Designing a nanobody against a Strongyloididae protein-disulfide reductase

A phenylalanine sits amid acidic residues on one helix of this target, a protein-disulfide reductase from Strongyloididae. That helix and the neighbouring loops and strands form the site considered here. All structures and binding effects below are predicted by computation, and none is measured in a laboratory.

Target, possibly one domain of the full protein: MNVQKLVNDVDLYRGEENEGKGSSILKGHVVGLYFSAGWCGPCRQFTPKLKRFYENVKKEGKKFEIIFISVDREKEDCFEYYEEKMGKWLMMDYNLDDAQSLKEQCSIQTIPSFKIVKSDGTIVVEDARSAVVDEGSDNPLALFEKWEQYAF

Starting nanobody: QVKLEESGGGSVQTGGSLRLTCAASGRIEFVLSNGWFRQAPGKEREFVSGITWSGDSTGYADSVKGRFTISRDNAKNTVDLQMNSLKPEDTAIYYCAAASSRKLVDSEEDFKYWGQGTQVTVSS

This is the structural model for those sequences.
């Protein structure tokens, strides 16, 4: 599994609904990869901030999607965390080997990690997590529009 | 898509027994606990029994304790409610419910997924 395959060639899910291939549903969208786990204290603190940012951007009609990549050790932890804490964004199917391959490609050292990517798998914002925390509450659209310029 | 289907309802005399089964299908990874609720005519829907995915924790309403037993078969993705020593007061529509929480939960708002219900009638 790599970022390009994730965002084009595999099925993505919005909760229990299969939304289909990324090449179909992500066209024209700014896409973020969110590495997270329910056991992680900092993730549980960051997730509500990311949810608020996502909802504010989507409310304004912007094309923005987030793909949750779980590093939970048990499938049940992943689905519980997503359902209880996350926004109505996308997730990849639960697979620890795929998540590990993506972590290696993206140089993930700590979680939570949030990165903005292009459809070719290029990372255009390495530390979008800090940007959401520092800028995402006061002027979410300005932050999003900056990412939009980098992604396209 | 999570779908819940109840079966095993019907009519029985006081003191009889029935076994209800709830079958889950679809993306069952979101089914992390189950419950049974019931609604008698003119009354609010009430909690009857609950069970966690692991089966480690079960709960019962006081009115059914000692008479009803909840169980789970993870291979079949089913949850059963064995109802013994039935009384006319047990007459209701019985609903299967599921939640995406591993904790034992007993409130309607904790359950996201619901079946259509099955009628249980206990006659004198």
């Amino acid at each position: 599994m790599n970022v390009q395959k994730l965002v084009n060639d595999v099925d993505l899910y919005r909760g229990e609904e299969n939304e289909g291939k990324g090449s179909s549903i992500l066209k024209g969208h700014v896409v973020g990869l969110y590495f997270s786990a329910g056991w992680c204290g900092p993730c549980r603190q960051f997730t509500p901030k990311l949810k608020r940012f996502y909802e504010n951007v989507k409310k304004e009609g912007k094309k923005f999607e987030i793909i949750f990549i779980s590093v939970d050790r048990e499938k049940e932890d992943c689905f519980e965390y997503y359902e209880e804490k996350m926004g109505k964004w996308l997730m990849m199917d639960y697979n620890l080997d795929d998540a590990q391959s993506l972590k290696e490609q993206c140089s993930i050292q700590t979680i939570p990690s949030f990165k903005i990517v292009k459809s070719d798998g290029t990372i255009v914002v390495e530390d979008a997590r800090s940007a959401v925390v520092d800028e995402g509450s006061d002027n979410p659209l300005a932050l999003f529009e900056k990412w939009e310029q980098y992604a396209f | 898509q999570v779908k819940l289907e109840e079966s095993g309802g019907g009519s029985v005399q006081t003191g009889g027994s029935l076994r209800l089964t709830c079958a889950a299908s679809g993306r069952i990874e979101f089914v992390l606990s189950n419950g049974w609720f019931r609604q008698a005519p003119g009354k609010e829907r009430e909690f009857v029994s609950g069970i966690t995915w692991s089966g480690d924790s079960t709960g019962y309403a006081d009115s059914v304790k000692g008479r009803f037993t909840i169980s789970r078969d993870n291979a079949k993705n089913t949850v059963d409610l064995q109802m013994n020593s039935l009384k006319p007061e047990d007459t209701a529509i019985y609903y299967c419910a599921a939640a995406s929480s591993r904790k034992l939960v007993d409130s309607e708002e904790d359950f996201k997924y619901w079946g259509q219900g099955t009628q249980v009638t206990v006659s004198s």

Numbering runs sequentially along each chain, without an antibody scheme. Each trial edits the parent, meaning the best nanobody so far.

Trial 1. K103R, in CDR3, is predicted to be harmless, ranking about level with the starting design. Neither version settles into a reliable position on the target, so there are no contacts to compare. The starting design remains the parent.

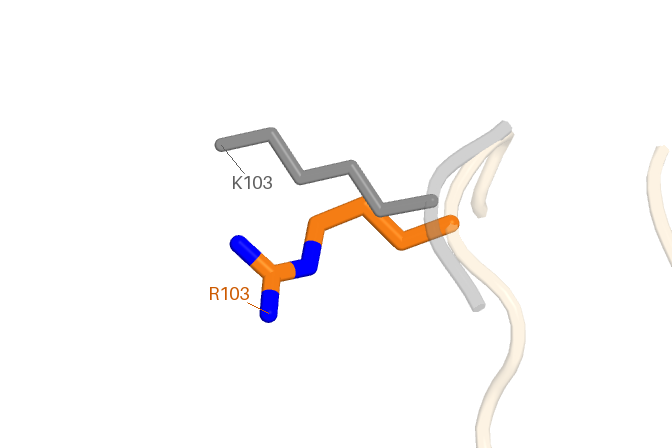
K103R, with no target residue near enough to draw; close-ups show the old side chain in gray, the new one in orange and target residues in blue. The close-ups each come from a single predicted structure, whose polar contacts are dashed; the text counts only contacts that most of the models share.

Trial 2. Y113R, also in CDR3, brings a predicted gain. With tyrosine the nanobody has no dependable placement, whereas arginine forms salt bridges with the target's E16 and E83. Its positive charge probably helps locate the binder by linking an acidic loop to the acidic helix. R113 is carried forward.

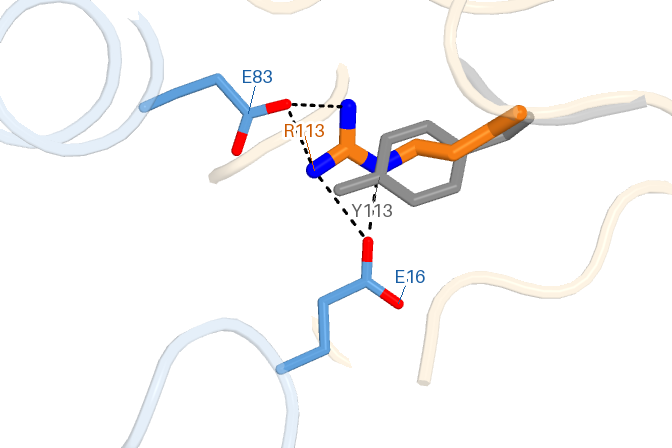
Y113R with target residues E16 and E83.

Trial 3. L32Y, in CDR1, causes a large predicted loss. The parent's leucine rests against E76 and E80 on the target helix, but with tyrosine the complex can no longer be modelled with confidence. The ring may be too bulky for this space. L32 stays.

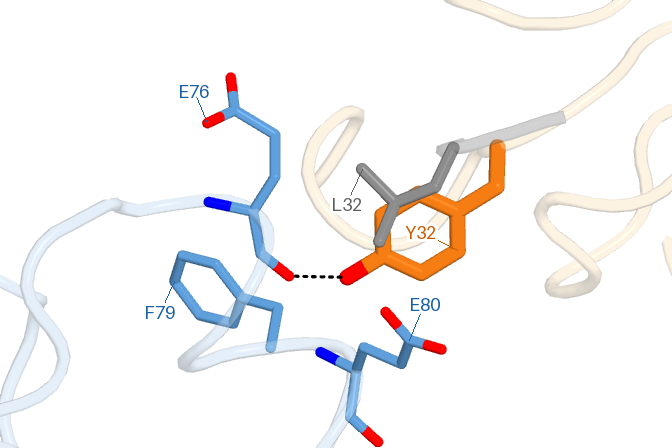
L32Y with target residues E76, F79 and E80.

Trial 4. R27H, in CDR1, ranks far lower than the parent. Arginine lies against the target's Y13, E16 and F79, hydrogen-bonds to the G15 backbone and forms a salt bridge with D93. Histidine leaves the binding arrangement uncertain. Being shorter and mostly neutral, it probably cannot supply the same reach and charge, and R27 is retained.

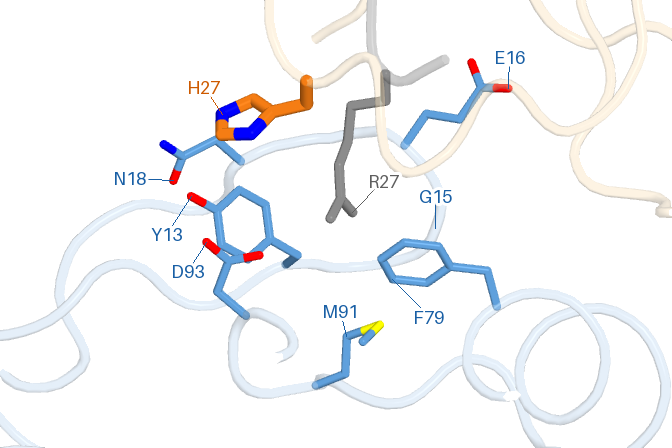
R27H with nearby target residues, including Y13, G15, E16, F79 and D93.

Trial 5. For E29I, in CDR1, the predicted effect is strongly negative. Glutamate touches the target's K75 and F79, while sitting close to the like charge of D93. Isoleucine removes that charge, yet no reliable complex emerges. A branched, nonpolar side chain may fit poorly at this partly polar spot. The parent keeps E29.

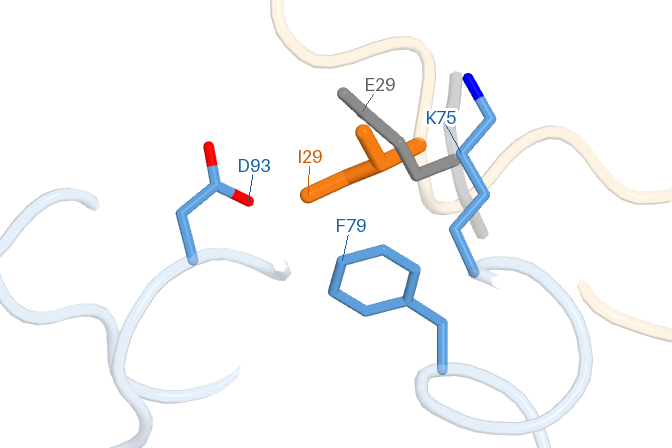
E29I with target residues K75, F79 and D93.

Trial 6. R102Y, in CDR3, is predicted to be very harmful. Arginine forms salt bridges with the target's E74 and D77 and lies along E76, D77 and E80, while its backbone hydrogen-bonds to E80. With tyrosine the placement becomes uncertain, plausibly because a neutral ring cannot pair with this cluster of acids. The edit is dropped.

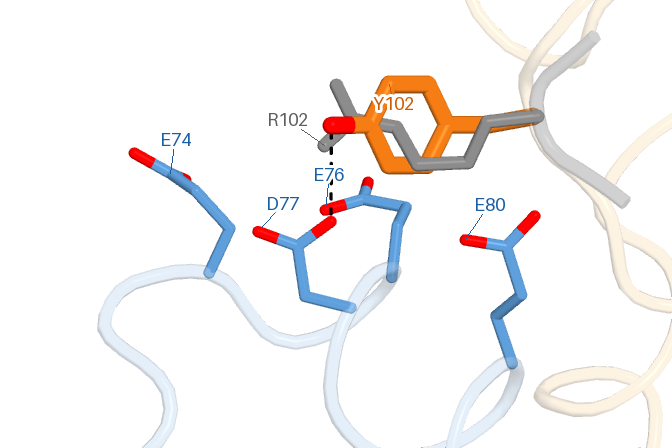
R102Y with target residues E74, E76, D77 and E80.

Trial 7. S100A, in CDR3, ranks higher than the parent. Serine and alanine both sit against the target's E83, so the contacts do not explain the difference. Perhaps a small side chain without a hydroxyl is easier to bury here. A100 joins R113 in the parent.

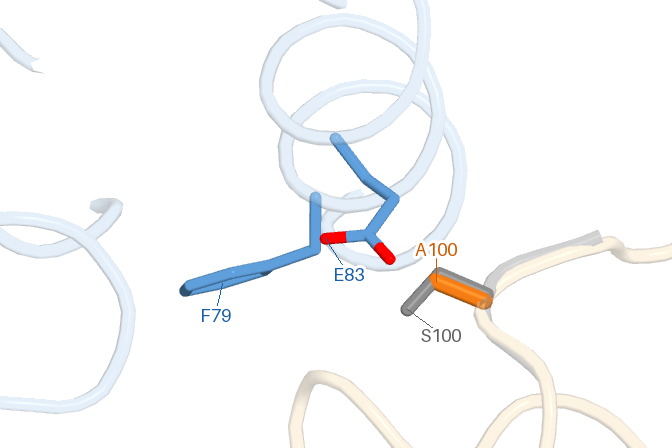
S100A with target residues F79 and E83.

Trial 8. R27V produces a large predicted loss. A well-defined complex gives way to an uncertain one. Valine is nonpolar but short, so it probably cannot cover the target's Y13 and F79 as arginine does, and it has no group to bond with G15 or D93. The parent is unchanged.

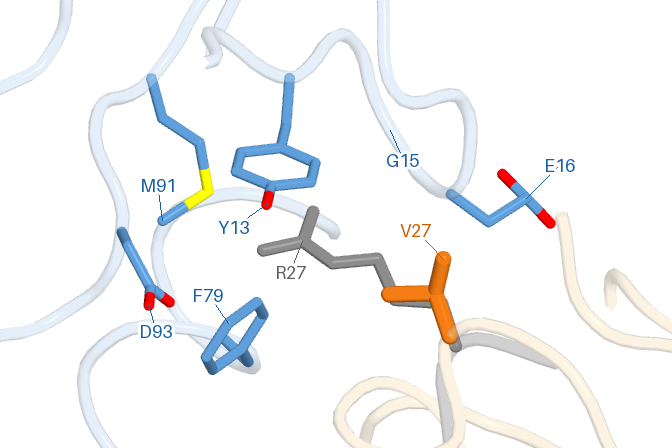
R27V with nearby target residues, including Y13, G15, F79 and D93.

Trial 9. The predicted effect of R27P is strongly negative. Proline gives up the side chain that reaches the target's G15 and D93, and the nanobody finds no convincing position. It may also distort CDR1, but the similar results with histidine and valine suggest that losing arginine is explanation enough. R27 stays.

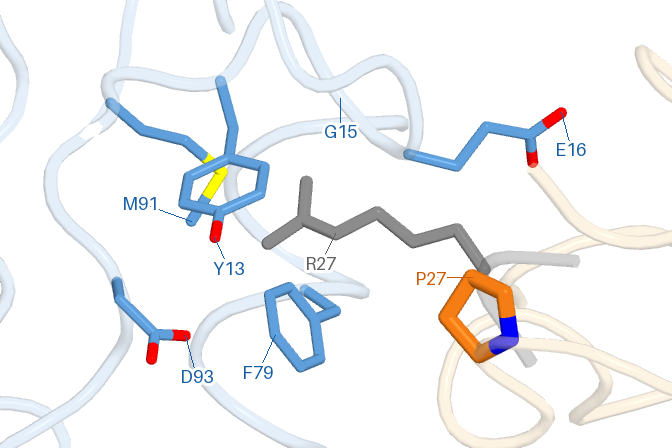
R27P with nearby target residues, including G15, E16, F79 and D93.

Trial 10. R113N ranks far lower. Arginine lies against the target's E16 and pairs with both E16 and E83, whereas asparagine manages only hydrogen bonding to E16. Together with the earlier tyrosine, this suggests that polarity alone is insufficient, and that the position needs length and positive charge. R113 is kept.

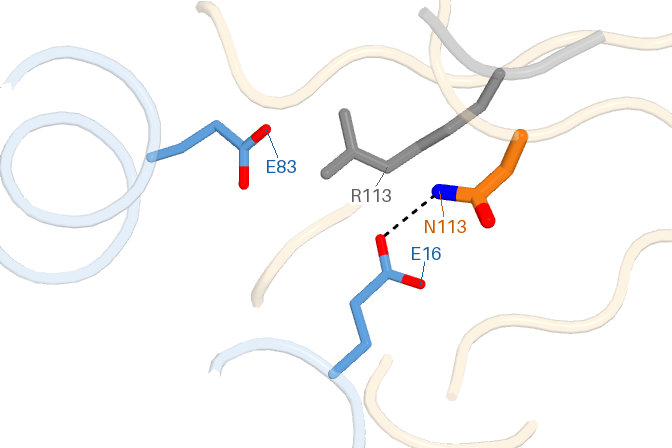
R113N with target residues E16 and E83.

Trial 11. L32E is predicted to be very harmful. It puts a carboxylate where leucine meets the target's E76 and E80, and the model no longer places the binder reliably. Repulsion between like charges is the likely cause. The parent stands.

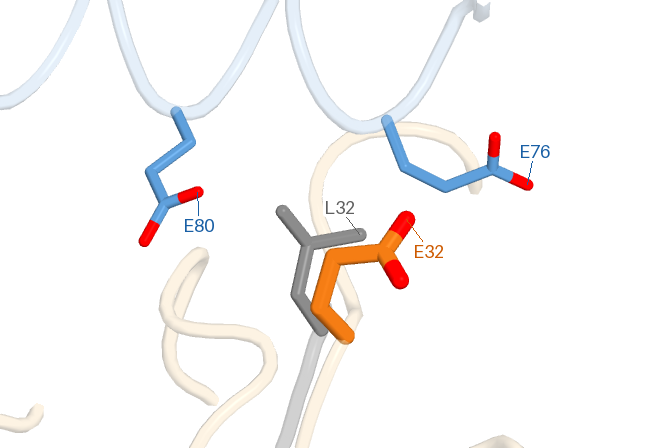
L32E with target residues E76 and E80.

Trial 12. L32S gives a predicted loss, milder than those with tyrosine or glutamate. Serine only grazes the target's E76 and loses leucine's contact with E80. It presumably avoids crowding and repulsion but leaves the space underfilled, which points to a medium-sized nonpolar residue as the best fit. Leucine remains.

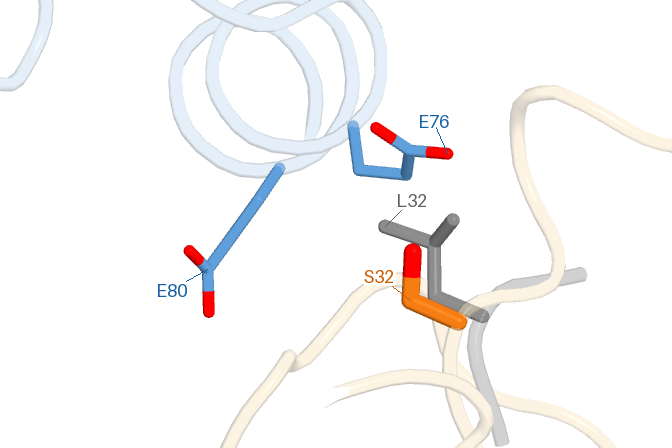
L32S with target residues E76 and E80.

Trial 13. With R102E, the predicted loss is large. The charge that paired with the target's E74 and D77 is reversed, with E76 and E80 also nearby, and no trustworthy arrangement results. Since neutral tyrosine also fares badly, the missing attraction probably matters alongside any new repulsion. The edit is discarded.

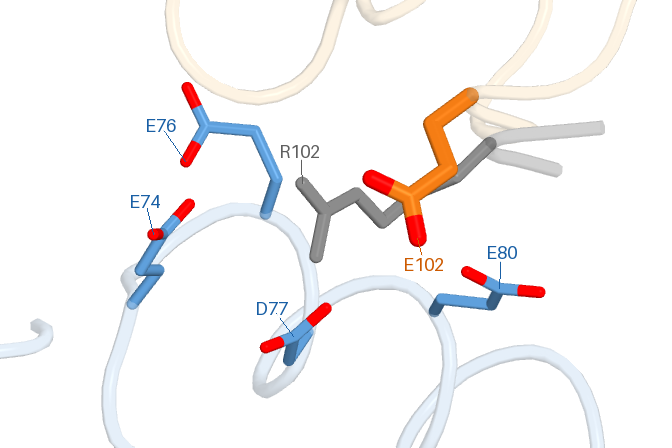
R102E with target residues E74, E76, D77 and E80.

Trial 14. A100R ranks far below the parent. Alanine fits against the target's E83, while arginine leaves the complex poorly defined. A positive charge might seem suited to a neighbouring glutamate, but there may be room for only a small residue, and the binder's R113 already pairs with E83. A100 stays.

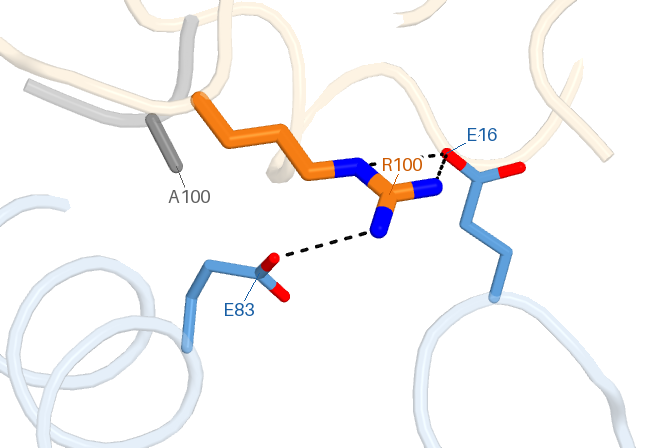
A100R with target residues E16 and E83.

Trial 15. A99V, in CDR3, is predicted to be helpful. Alanine has no consistent contact with the target, and valine just brushes E83. Elsewhere, the backbone of the binder's A100 gains a hydrogen bond to E83, while its L32 loses contact with the target's E80. Valine may therefore act mostly indirectly, by adjusting how CDR3 sits. V99 is carried forward.

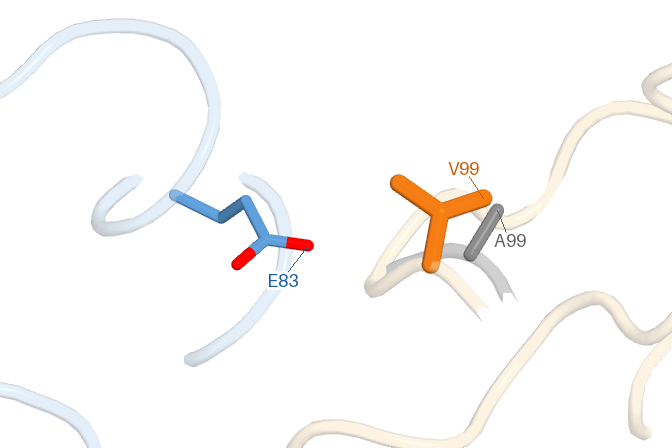
A99V with target residue E83.

Trial 16. E29Q is predicted to be harmless, ranking about the same as the parent. Glutamate touches the target's K75 and F79, and glutamine keeps only the F79 contact. The negative charge thus seems dispensable, while the isoleucine result suggests that shape or polarity matters. With no clear gain, E29 remains.

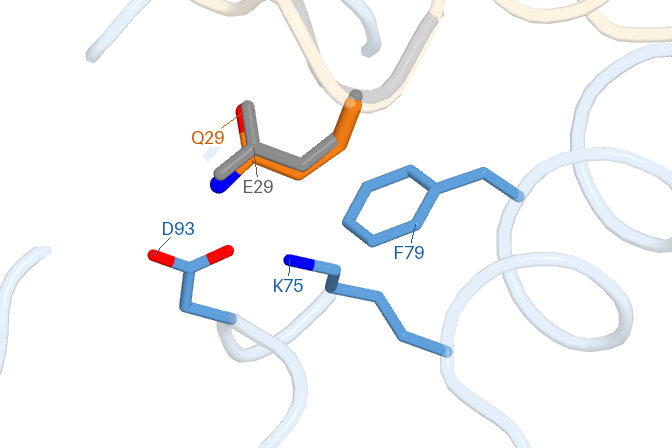
E29Q with target residues K75, F79 and D93.

Trial 17. R102K yields a predicted gain. Lysine preserves the current parent's salt bridge to the target's D77, its packing against E76 and E80, and its backbone hydrogen bond to E80, though it no longer packs against D77. Retaining positive charge fits the earlier results here, but the contacts do not show why lysine outranks arginine. K102 is adopted.

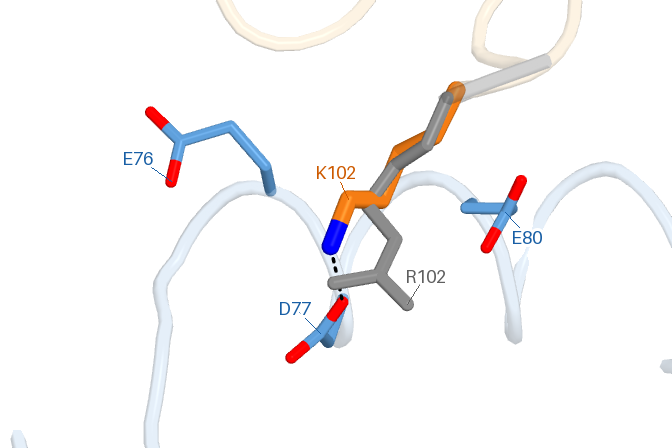
R102K with target residues E76, D77 and E80.

The best design overall combines Y113R, S100A, A99V and R102K, all in CDR3. It ranks far higher than the start, and its interface is predicted with confidence.

Final nanobody: QVKLEESGGGSVQTGGSLRLTCAASGRIEFVLSNGWFRQAPGKEREFVSGITWSGDSTGYADSVKGRFTISRDNAKNTVDLQMNSLKPEDTAIYYCAAVASKKLVDSEEDFKRWGQGTQVTVSS

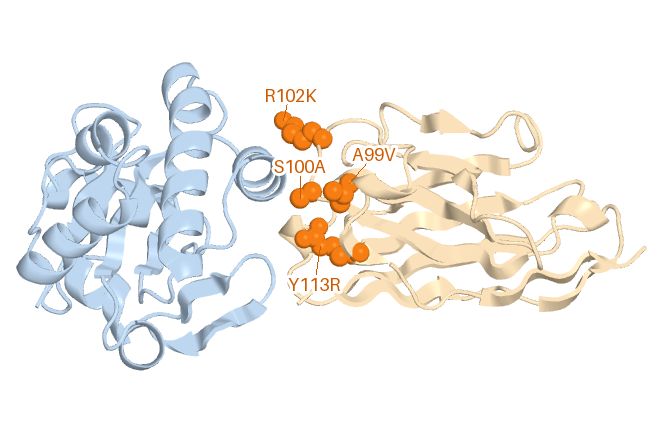
The whole final complex, with the target in pale blue, the binder in pale orange and side chains that differ from the start as orange spheres.

Against this target, the predictions favor long, positively charged side chains at particular binder positions. R27 reaches the target's D93 and G15 backbone while covering Y13 and F79, R113 links the target's E16 and E83, and K102 pairs with the target's D77. Arginine also serves at 102, though lysine ranks higher.

Between these anchors, the predictions favor a close fit: leucine at binder position 32 against the target's E76, alanine at 100 and valine at 99 beside its E83, and glutamate or glutamine at 29 against its F79.

Other modelled contacts are untested by edits. The binder's F30 lies against the target's G15, E16, F79 and Y82, and its W53 against E76. Its S101 hydrogen-bonds to E84, and its framework residues Q1 and V2 hydrogen-bond to E16 through their backbones.

The predictions disfavor giving up the positive charge at 27, 102 or 113, placing an acid at 32 or 102, and putting isoleucine at 29. They also disfavor serine or tyrosine at 32 and arginine at 100. Even on so acidic a surface, added positive charge appears to help only where it has room.